A nanobody against a Mesorhizobium HTH OST-type domain-containing protein

The starting design is a 118-residue nanobody that meets its target, an HTH OST-type domain-containing protein from Mesorhizobium sp., with all three CDRs and part of its framework. Every structure here is a prediction, and every verdict on binding is computed from the modelled interface rather than measured.

Target sequence: MGFRSQPLPWRSSLTSPRPLQEAASLLRRAIAHAAIRDGWALIGEVELQLVRIGPDFDPRGYGVDSLLELVRRTRKFDVDLRDDTGPRLRLKRKASKQSGSADN

Starting nanobody: QVQLVETGGGLVQPGGSLKLSCAASGSISSNYDGGWYRQAPGKQRELVATMFSDGFIYSEDSVKGRFTISRDNAKNTVYLQMNSLKPEDTAVYYCNADVYGVTNVDYWGQGTQVTVSS

Numbering runs sequentially along each chain, without an antibody scheme. CDR2 lies along a target helix: Ser53 and Asp54 hydrogen-bond to its Gln21 and Ser25, Phe52 rests against its Arg28, and Phe56 covers its Arg29 and Ala32. CDR1's Asn31 and Asp33 and CDR3's Tyr100 also reach this helix. The nanobody's Leu47, Phe52 and Tyr58 gather around target Leu91. Further along, target Lys94 is surrounded by the nanobody's Tyr37, Asn96, Asp98, Asp106 and Trp108.

Each candidate makes one swap in the current lead, initially this design, and is compared with it.

1. D98E lengthens a CDR3 aspartate that forms salt bridges with target Lys76 and Lys94. The swap is predicted to stabilize the complex, and this candidate becomes the current lead. Glu98 keeps both bridges. The nanobody's Tyr37 gains a hydrogen bond to the target's Lys94 backbone, Tyr100 gains one to target Lys76, and Phe56 meets target Arg28, although Asp33 loses its bridge to that arginine. The extra methylene probably lets the acid reach both lysines while its neighbours settle.

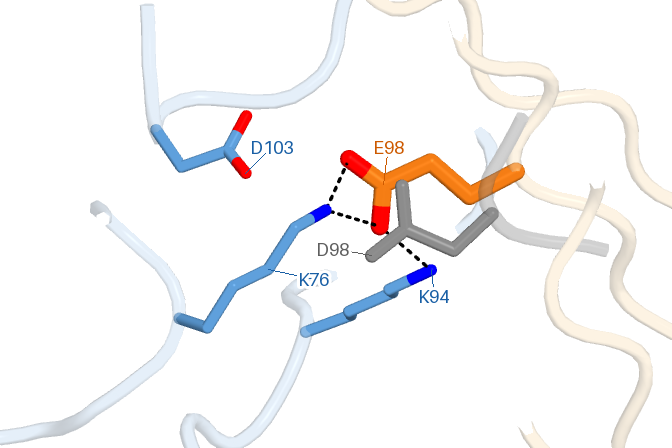
D98E with target Lys76, Lys94 and Asp103; in the close-ups, the old side chain is gray, the new one orange and the target's residues blue. Only one of the repeated predictions is pictured each time, with dashes for its possible hydrogen bonds; the text follows the consensus of the predictions, so the two can differ.

2. F52Q puts an amide in place of the CDR2 ring lying against target Arg28 and Leu91. Affinity is expected to fall sharply, and no reliable binding geometry emerges. A flexible, polar glutamine presumably cannot replace a flat surface suited to both arginine and leucine.

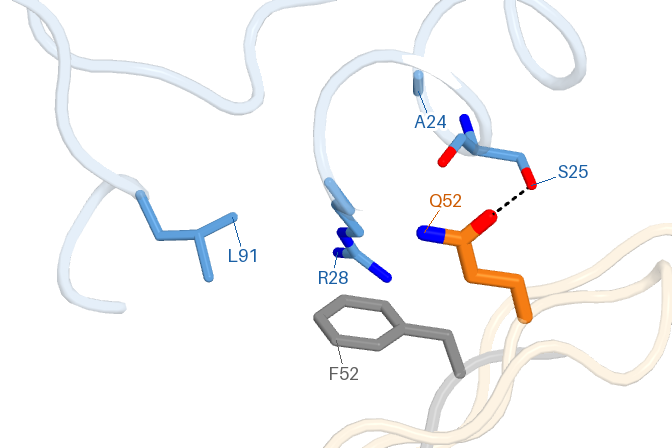
F52Q with target Ala24, Ser25, Arg28 and Leu91.

3. D54P replaces a CDR2 aspartate that hydrogen-bonds to target Ser25 and, in the current lead, pairs with target Arg28. This is predicted to destabilize the complex severely, leaving the nanobody's placement uncertain. Proline can make neither interaction and may also distort the loop.

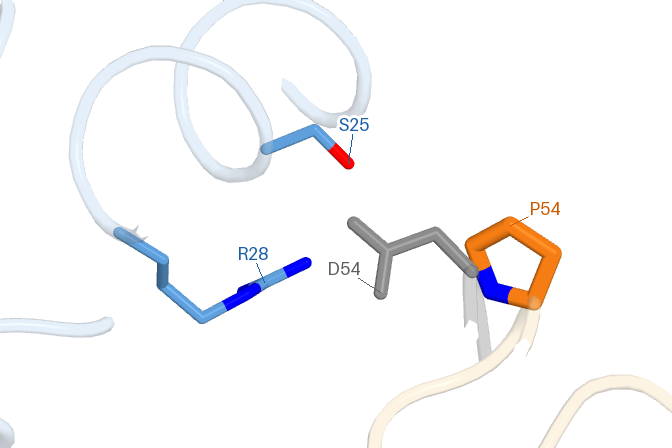
D54P superposed on the earlier pose, with target Ser25 and Arg28.

4. F56L trades the CDR2 ring covering target Arg28, Arg29 and Ala32 for an aliphatic side chain. The candidate is expected to have much lower affinity and cannot be positioned with confidence. Hydrophobicity alone seems insufficient, perhaps because leucine lacks a broad face to lay along the arginines.

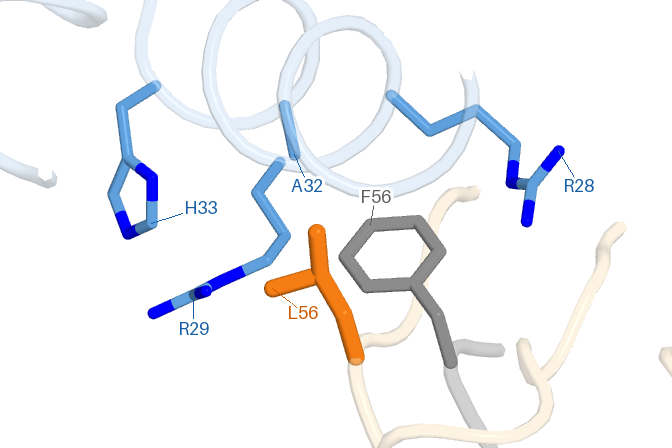
F56L with target Arg28, Arg29, Ala32 and His33.

5. F52Y adds a hydroxyl to the ring that contacts target Arg28 and Leu91. The swap is expected to enhance affinity and joins Glu98 in the current lead. The nanobody shifts, with Tyr52 touching the same two residues. No new hydrogen bond appears for the hydroxyl, so the contacts do not explain the gain.

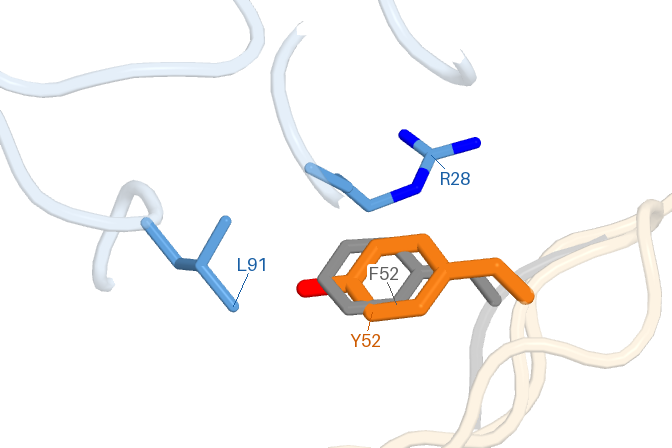
F52Y with target Arg28 and Leu91.

6. F56Y makes the same addition to the ring over target Arg28, Arg29 and Ala32. Here it is predicted to destabilize the complex. The pose moves, and Tyr56 only grazes Arg28 and Ala32. The nanobody's Tyr52 also loses contact with target Leu91, and its Asp106 no longer nestles against target Lys94. The hydroxyl may be hard to accommodate so close to the helix.

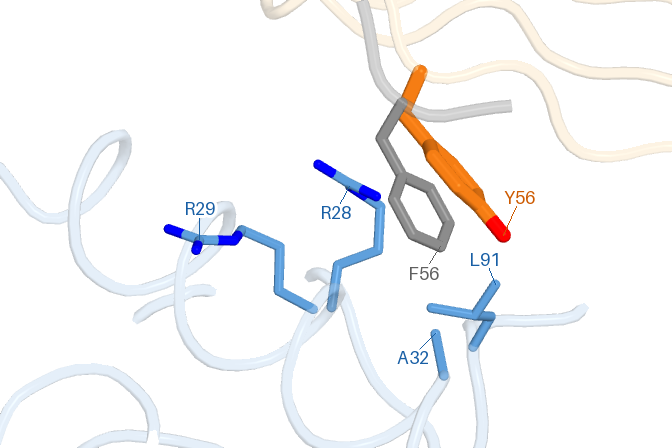
F56Y with target Arg28, Arg29, Ala32 and Leu91.

7. F56L again removes the ring from target Arg28, Arg29 and Ala32, this time with Tyr52 nearby in the nanobody. A large loss of affinity is predicted, with no dependable docking arrangement. Leucine fares badly in both backgrounds, which suggests that the two CDR2 rings each have their own job.

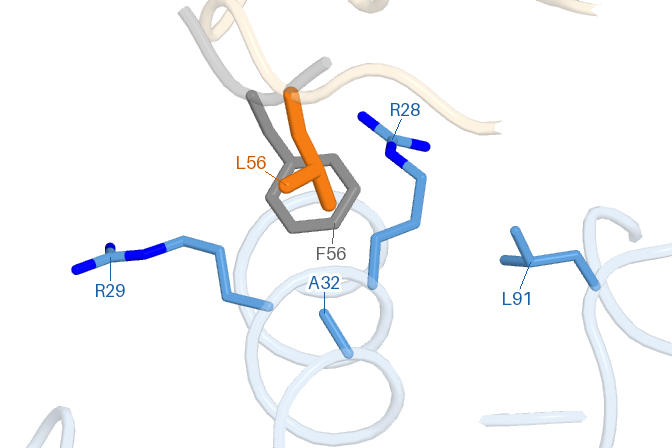
F56L with target Arg28, Arg29, Ala32 and Leu91.

8. Y52I puts a branched hydrocarbon where the tyrosine spans target Arg28 and Leu91. The complex is predicted to be far less stable, and its geometry is unresolved. Isoleucine could suit the leucine, but it probably lacks the reach and flat face needed to engage the arginine too.

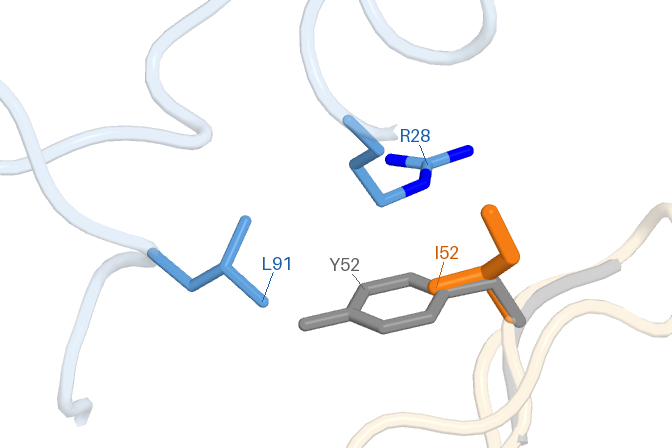
Y52I superposed on the earlier pose, with target Arg28 and Leu91.

9. Y100K changes a CDR3 tyrosine that lies against target Gln21 and Lys76 and hydrogen-bonds to the latter. The swap is expected to reduce affinity greatly, and no trustworthy pose is found. The likely trouble is a positive charge beside Lys76, on a side chain that cannot accept its hydrogen bond.

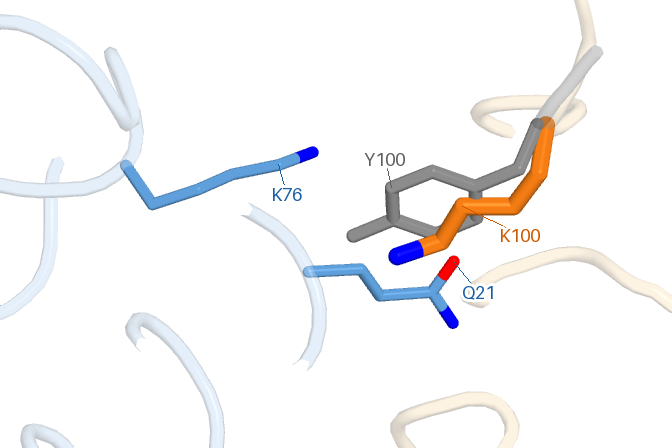
Y100K superposed on the earlier pose, with target Gln21 and Lys76.

10. D54H substitutes an imidazole for the carboxylate that engages target Ser25 and Arg28. Strong destabilization is predicted, without a clear binding mode. Histidine can hydrogen-bond and avoids proline's backbone restriction, so the two results together point toward a need for a compact negative charge.

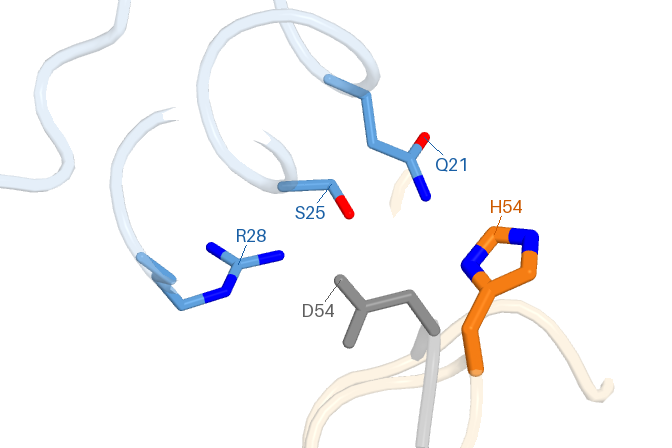
D54H superposed on the earlier pose, with target Gln21, Ser25 and Arg28.

11. Y52E offers an acid in place of the ring against target Arg28 and Leu91. Expected affinity drops steeply, and the nanobody has no well-defined seat. Although glutamate could in principle pair with the arginine, it would be a poor cover for the leucine. Matching charges appears not to be enough here.

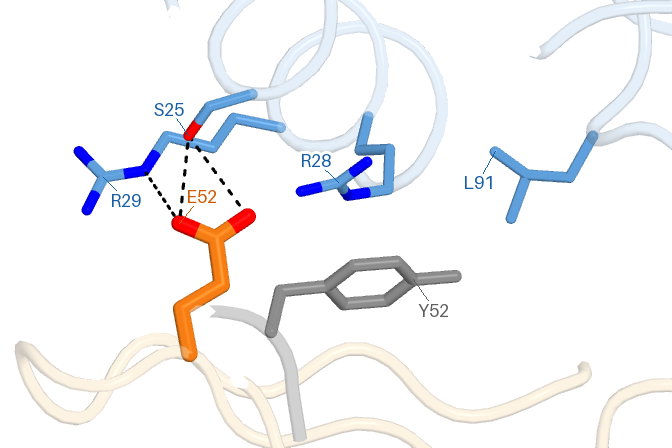
Y52E with target Ser25, Arg28, Arg29 and Leu91.

12. E98D shortens the acid bridging target Lys76 and Lys94, undoing the first swap with Tyr52 now present. The reversal is expected to reduce affinity. The pose shifts and Asp98 holds only Lys76. Hydrogen bonds from the nanobody's Tyr37 and Asn96 to target Lys94 disappear, as does the one between Tyr100 and target Lys76. This supports the idea that glutamate's reach helps organize the whole patch.

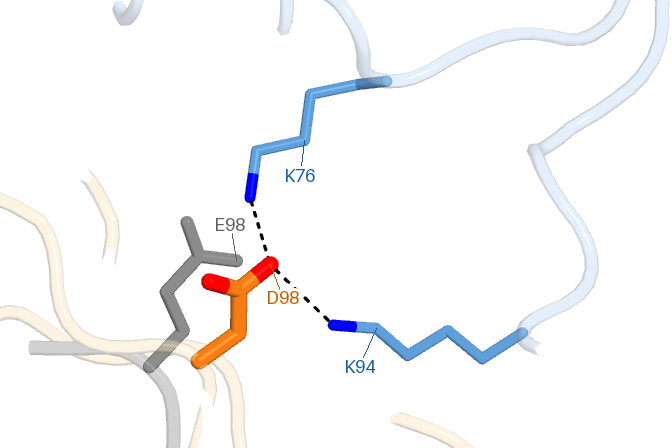
E98D with target Lys76 and Lys94.

13. E98R reverses the charge between target Lys76 and Lys94. It is predicted to destabilize the complex drastically, and the chains find no convincing fit. Two salt bridges would give way to likely repulsion, consistent with charge mattering even more than length at this position.

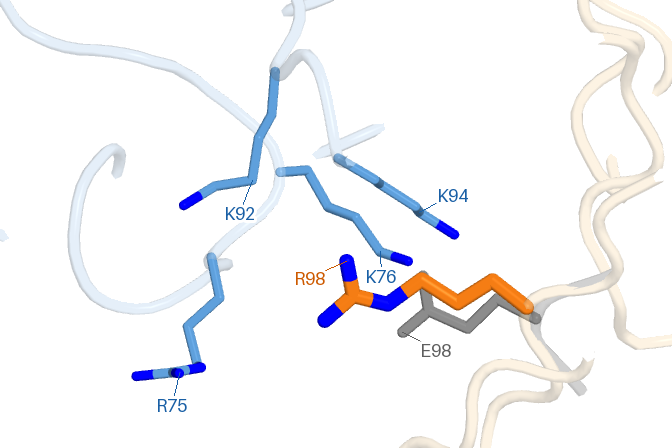
E98R superposed on the earlier pose, with target Arg75, Lys76, Lys92 and Lys94.

14. D33Q neutralizes and lengthens a CDR1 aspartate, which in the current lead forms a salt bridge with target Lys76. The prediction is for much weaker binding, with the pose left in doubt. An amide could still accept a hydrogen bond, so the lost charge is a plausible cause, though the added length may contribute.

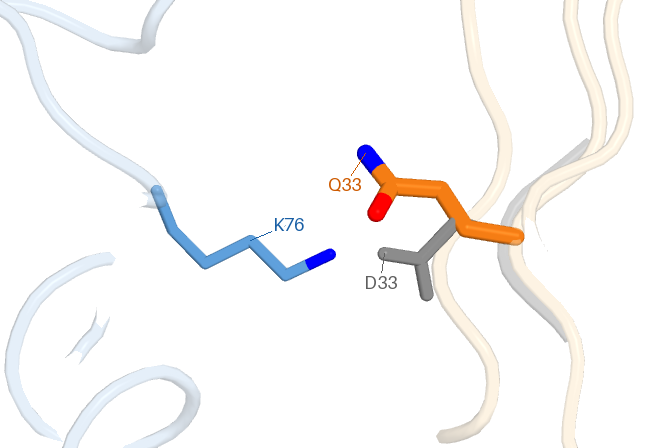
D33Q superposed on the earlier pose, with target Lys76.

15. Y100F removes the hydroxyl from the tyrosine that touches target Gln21 and hydrogen-bonds to target Lys76. This is predicted to destabilize the complex. The ring still touches both residues, but the hydrogen bond is gone and the nanobody shifts. Its Tyr37 leaves target Lys94 for Ala95 and its Tyr52 loses target Leu91, while its Leu47 gains a backbone hydrogen bond with target Arg93. The polar link to Lys76 may help keep the interface in register.

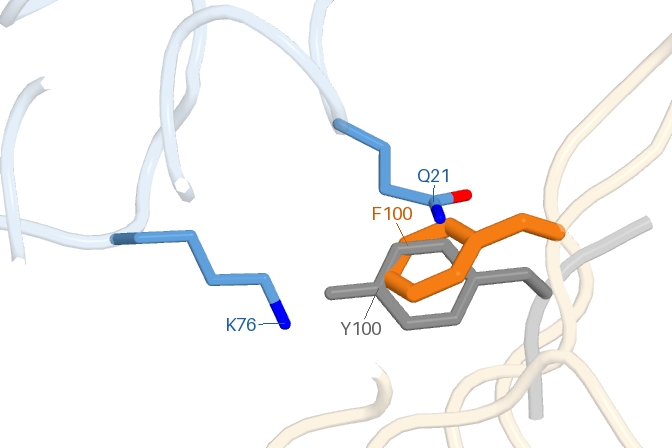
Y100F with target Gln21 and Lys76.

16. N96W installs a large indole where a CDR3 asparagine hydrogen-bonds to target Lys94. Predicted affinity is essentially unchanged, and the current lead keeps Asn96. Trp96 lies against the lysine instead, while the nanobody's Asp106 loses its close packing there. The new surface contact seems roughly to offset what is given up.

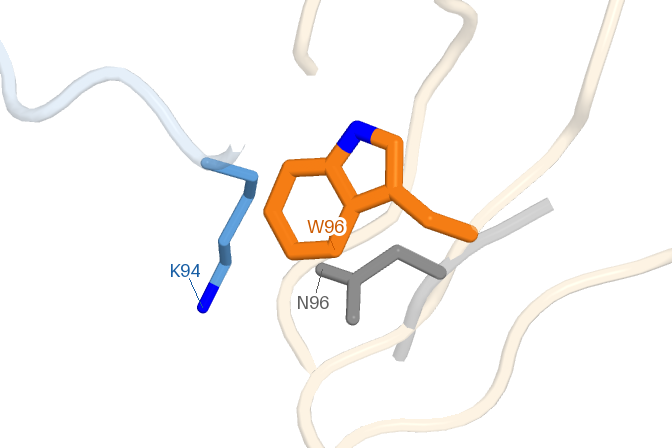
N96W with target Lys94.

17. Y52R places a positive side chain where the ring meets target Arg28 and Leu91. The swap is expected to reduce affinity markedly. The nanobody adopts a different pose, with Arg52 touching target Leu20 and hydrogen-bonding to the backbone of target Arg73, close to the positive charges of Arg73 and Arg75. Losing the ring and facing Arg28 with a like charge probably make the original arrangement unfavorable.

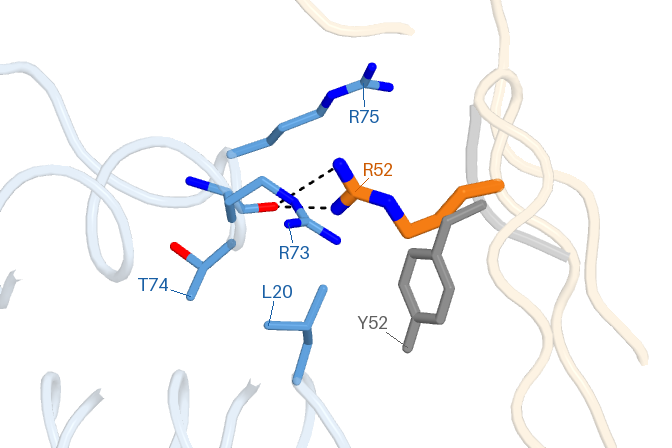
Y52R with the earlier nanobody superposed on the candidate's pose, showing target Leu20, Arg73, Thr74 and Arg75.

18. D33Y exchanges the aspartate paired with target Lys76 for a bulky, neutral ring. The complex is predicted to lose much of its stability, and no placement is reliable. Tyrosine and glutamine both remove the charge and add size, so a small acid appears to suit this spot.

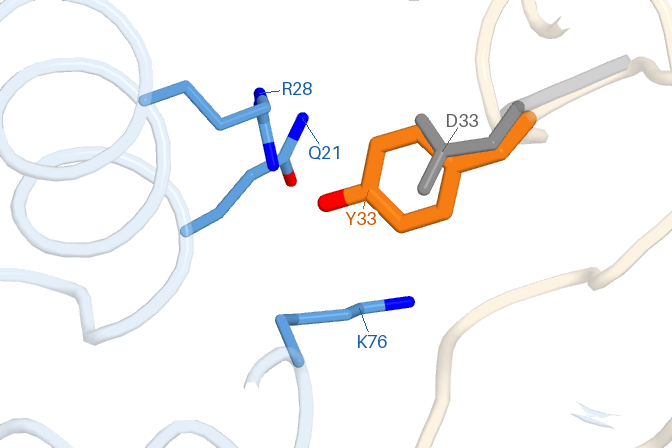
D33Y superposed on the earlier pose, with target Gln21, Arg28 and Lys76.

19. Y100N puts a short amide in place of the ring that contacts target Gln21 and Lys76 and hydrogen-bonds to the lysine. The swap is expected to enhance affinity greatly, and the candidate becomes the current lead. Asn100 keeps the Gln21 contact and the Lys76 hydrogen bond, while the nanobody's Glu98 gains a salt bridge with target Lys92. Taken with the lysine and phenylalanine results, this suggests that a neutral hydrogen-bond acceptor matters more than a ring. The smaller side chain may also let CDR3 settle better among the lysines.

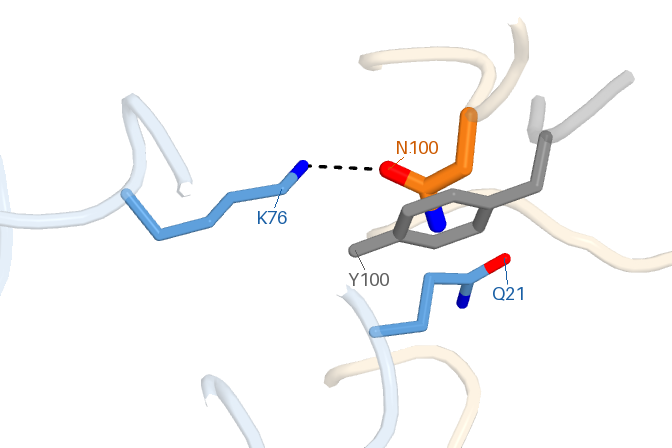
Y100N with target Gln21 and Lys76.

The best design overall carries D98E + F52Y + Y100N. It is predicted to form a far more stable complex than the starting nanobody, with a confidently modelled interface.

Final nanobody: QVQLVETGGGLVQPGGSLKLSCAASGSISSNYDGGWYRQAPGKQRELVATMYSDGFIYSEDSVKGRFTISRDNAKNTVYLQMNSLKPEDTAVYYCNAEVNGVTNVDYWGQGTQVTVSS

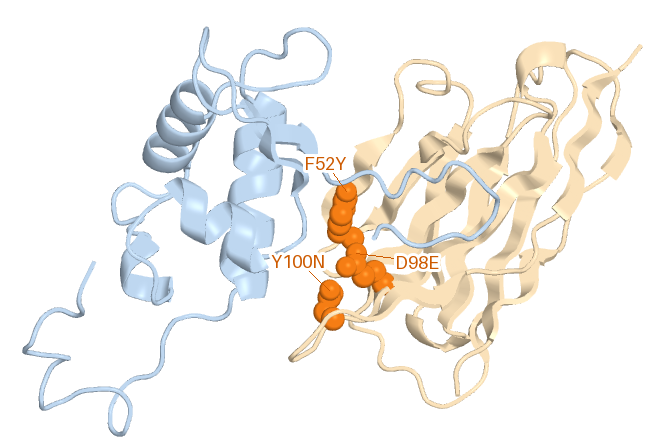
The whole final complex, with the target pale blue, the nanobody pale orange and the side chains that differ from the start as orange spheres.

Against this strongly basic target surface, the predictions favor well-placed acids beside a pair of aromatic rings. On the nanobody, position 98 does best with glutamate, which finally reaches target Lys76, Lys92 and Lys94. Aspartate is favored at 33, for target Lys76, and at 54, for target Ser25 and Arg28. Position 52 calls for a ring across target Arg28 and Leu91, preferably tyrosine, whereas 56 prefers phenylalanine against target Arg28 and Ala32. At 100, the predictions favor a small, neutral acceptor for target Lys76, with asparagine the best of those tried.

Position 96 tolerates either asparagine or tryptophan beside target Lys94. The nanobody's Asn31 and Ser53 hold target Gln21, its Leu47, Tyr58 and Glu60 meet target Arg93, and its Tyr37, Asp106 and Trp108 flank target Lys94, but none of these was varied, so their preferences are untested.

The predictions argue against positive charge at nanobody positions 52, 98 and 100, non-aromatic side chains at 52 and 56, a hydroxyl on the ring at 56, and giving up the acids at 33 and 54 or the hydrogen bond at 100.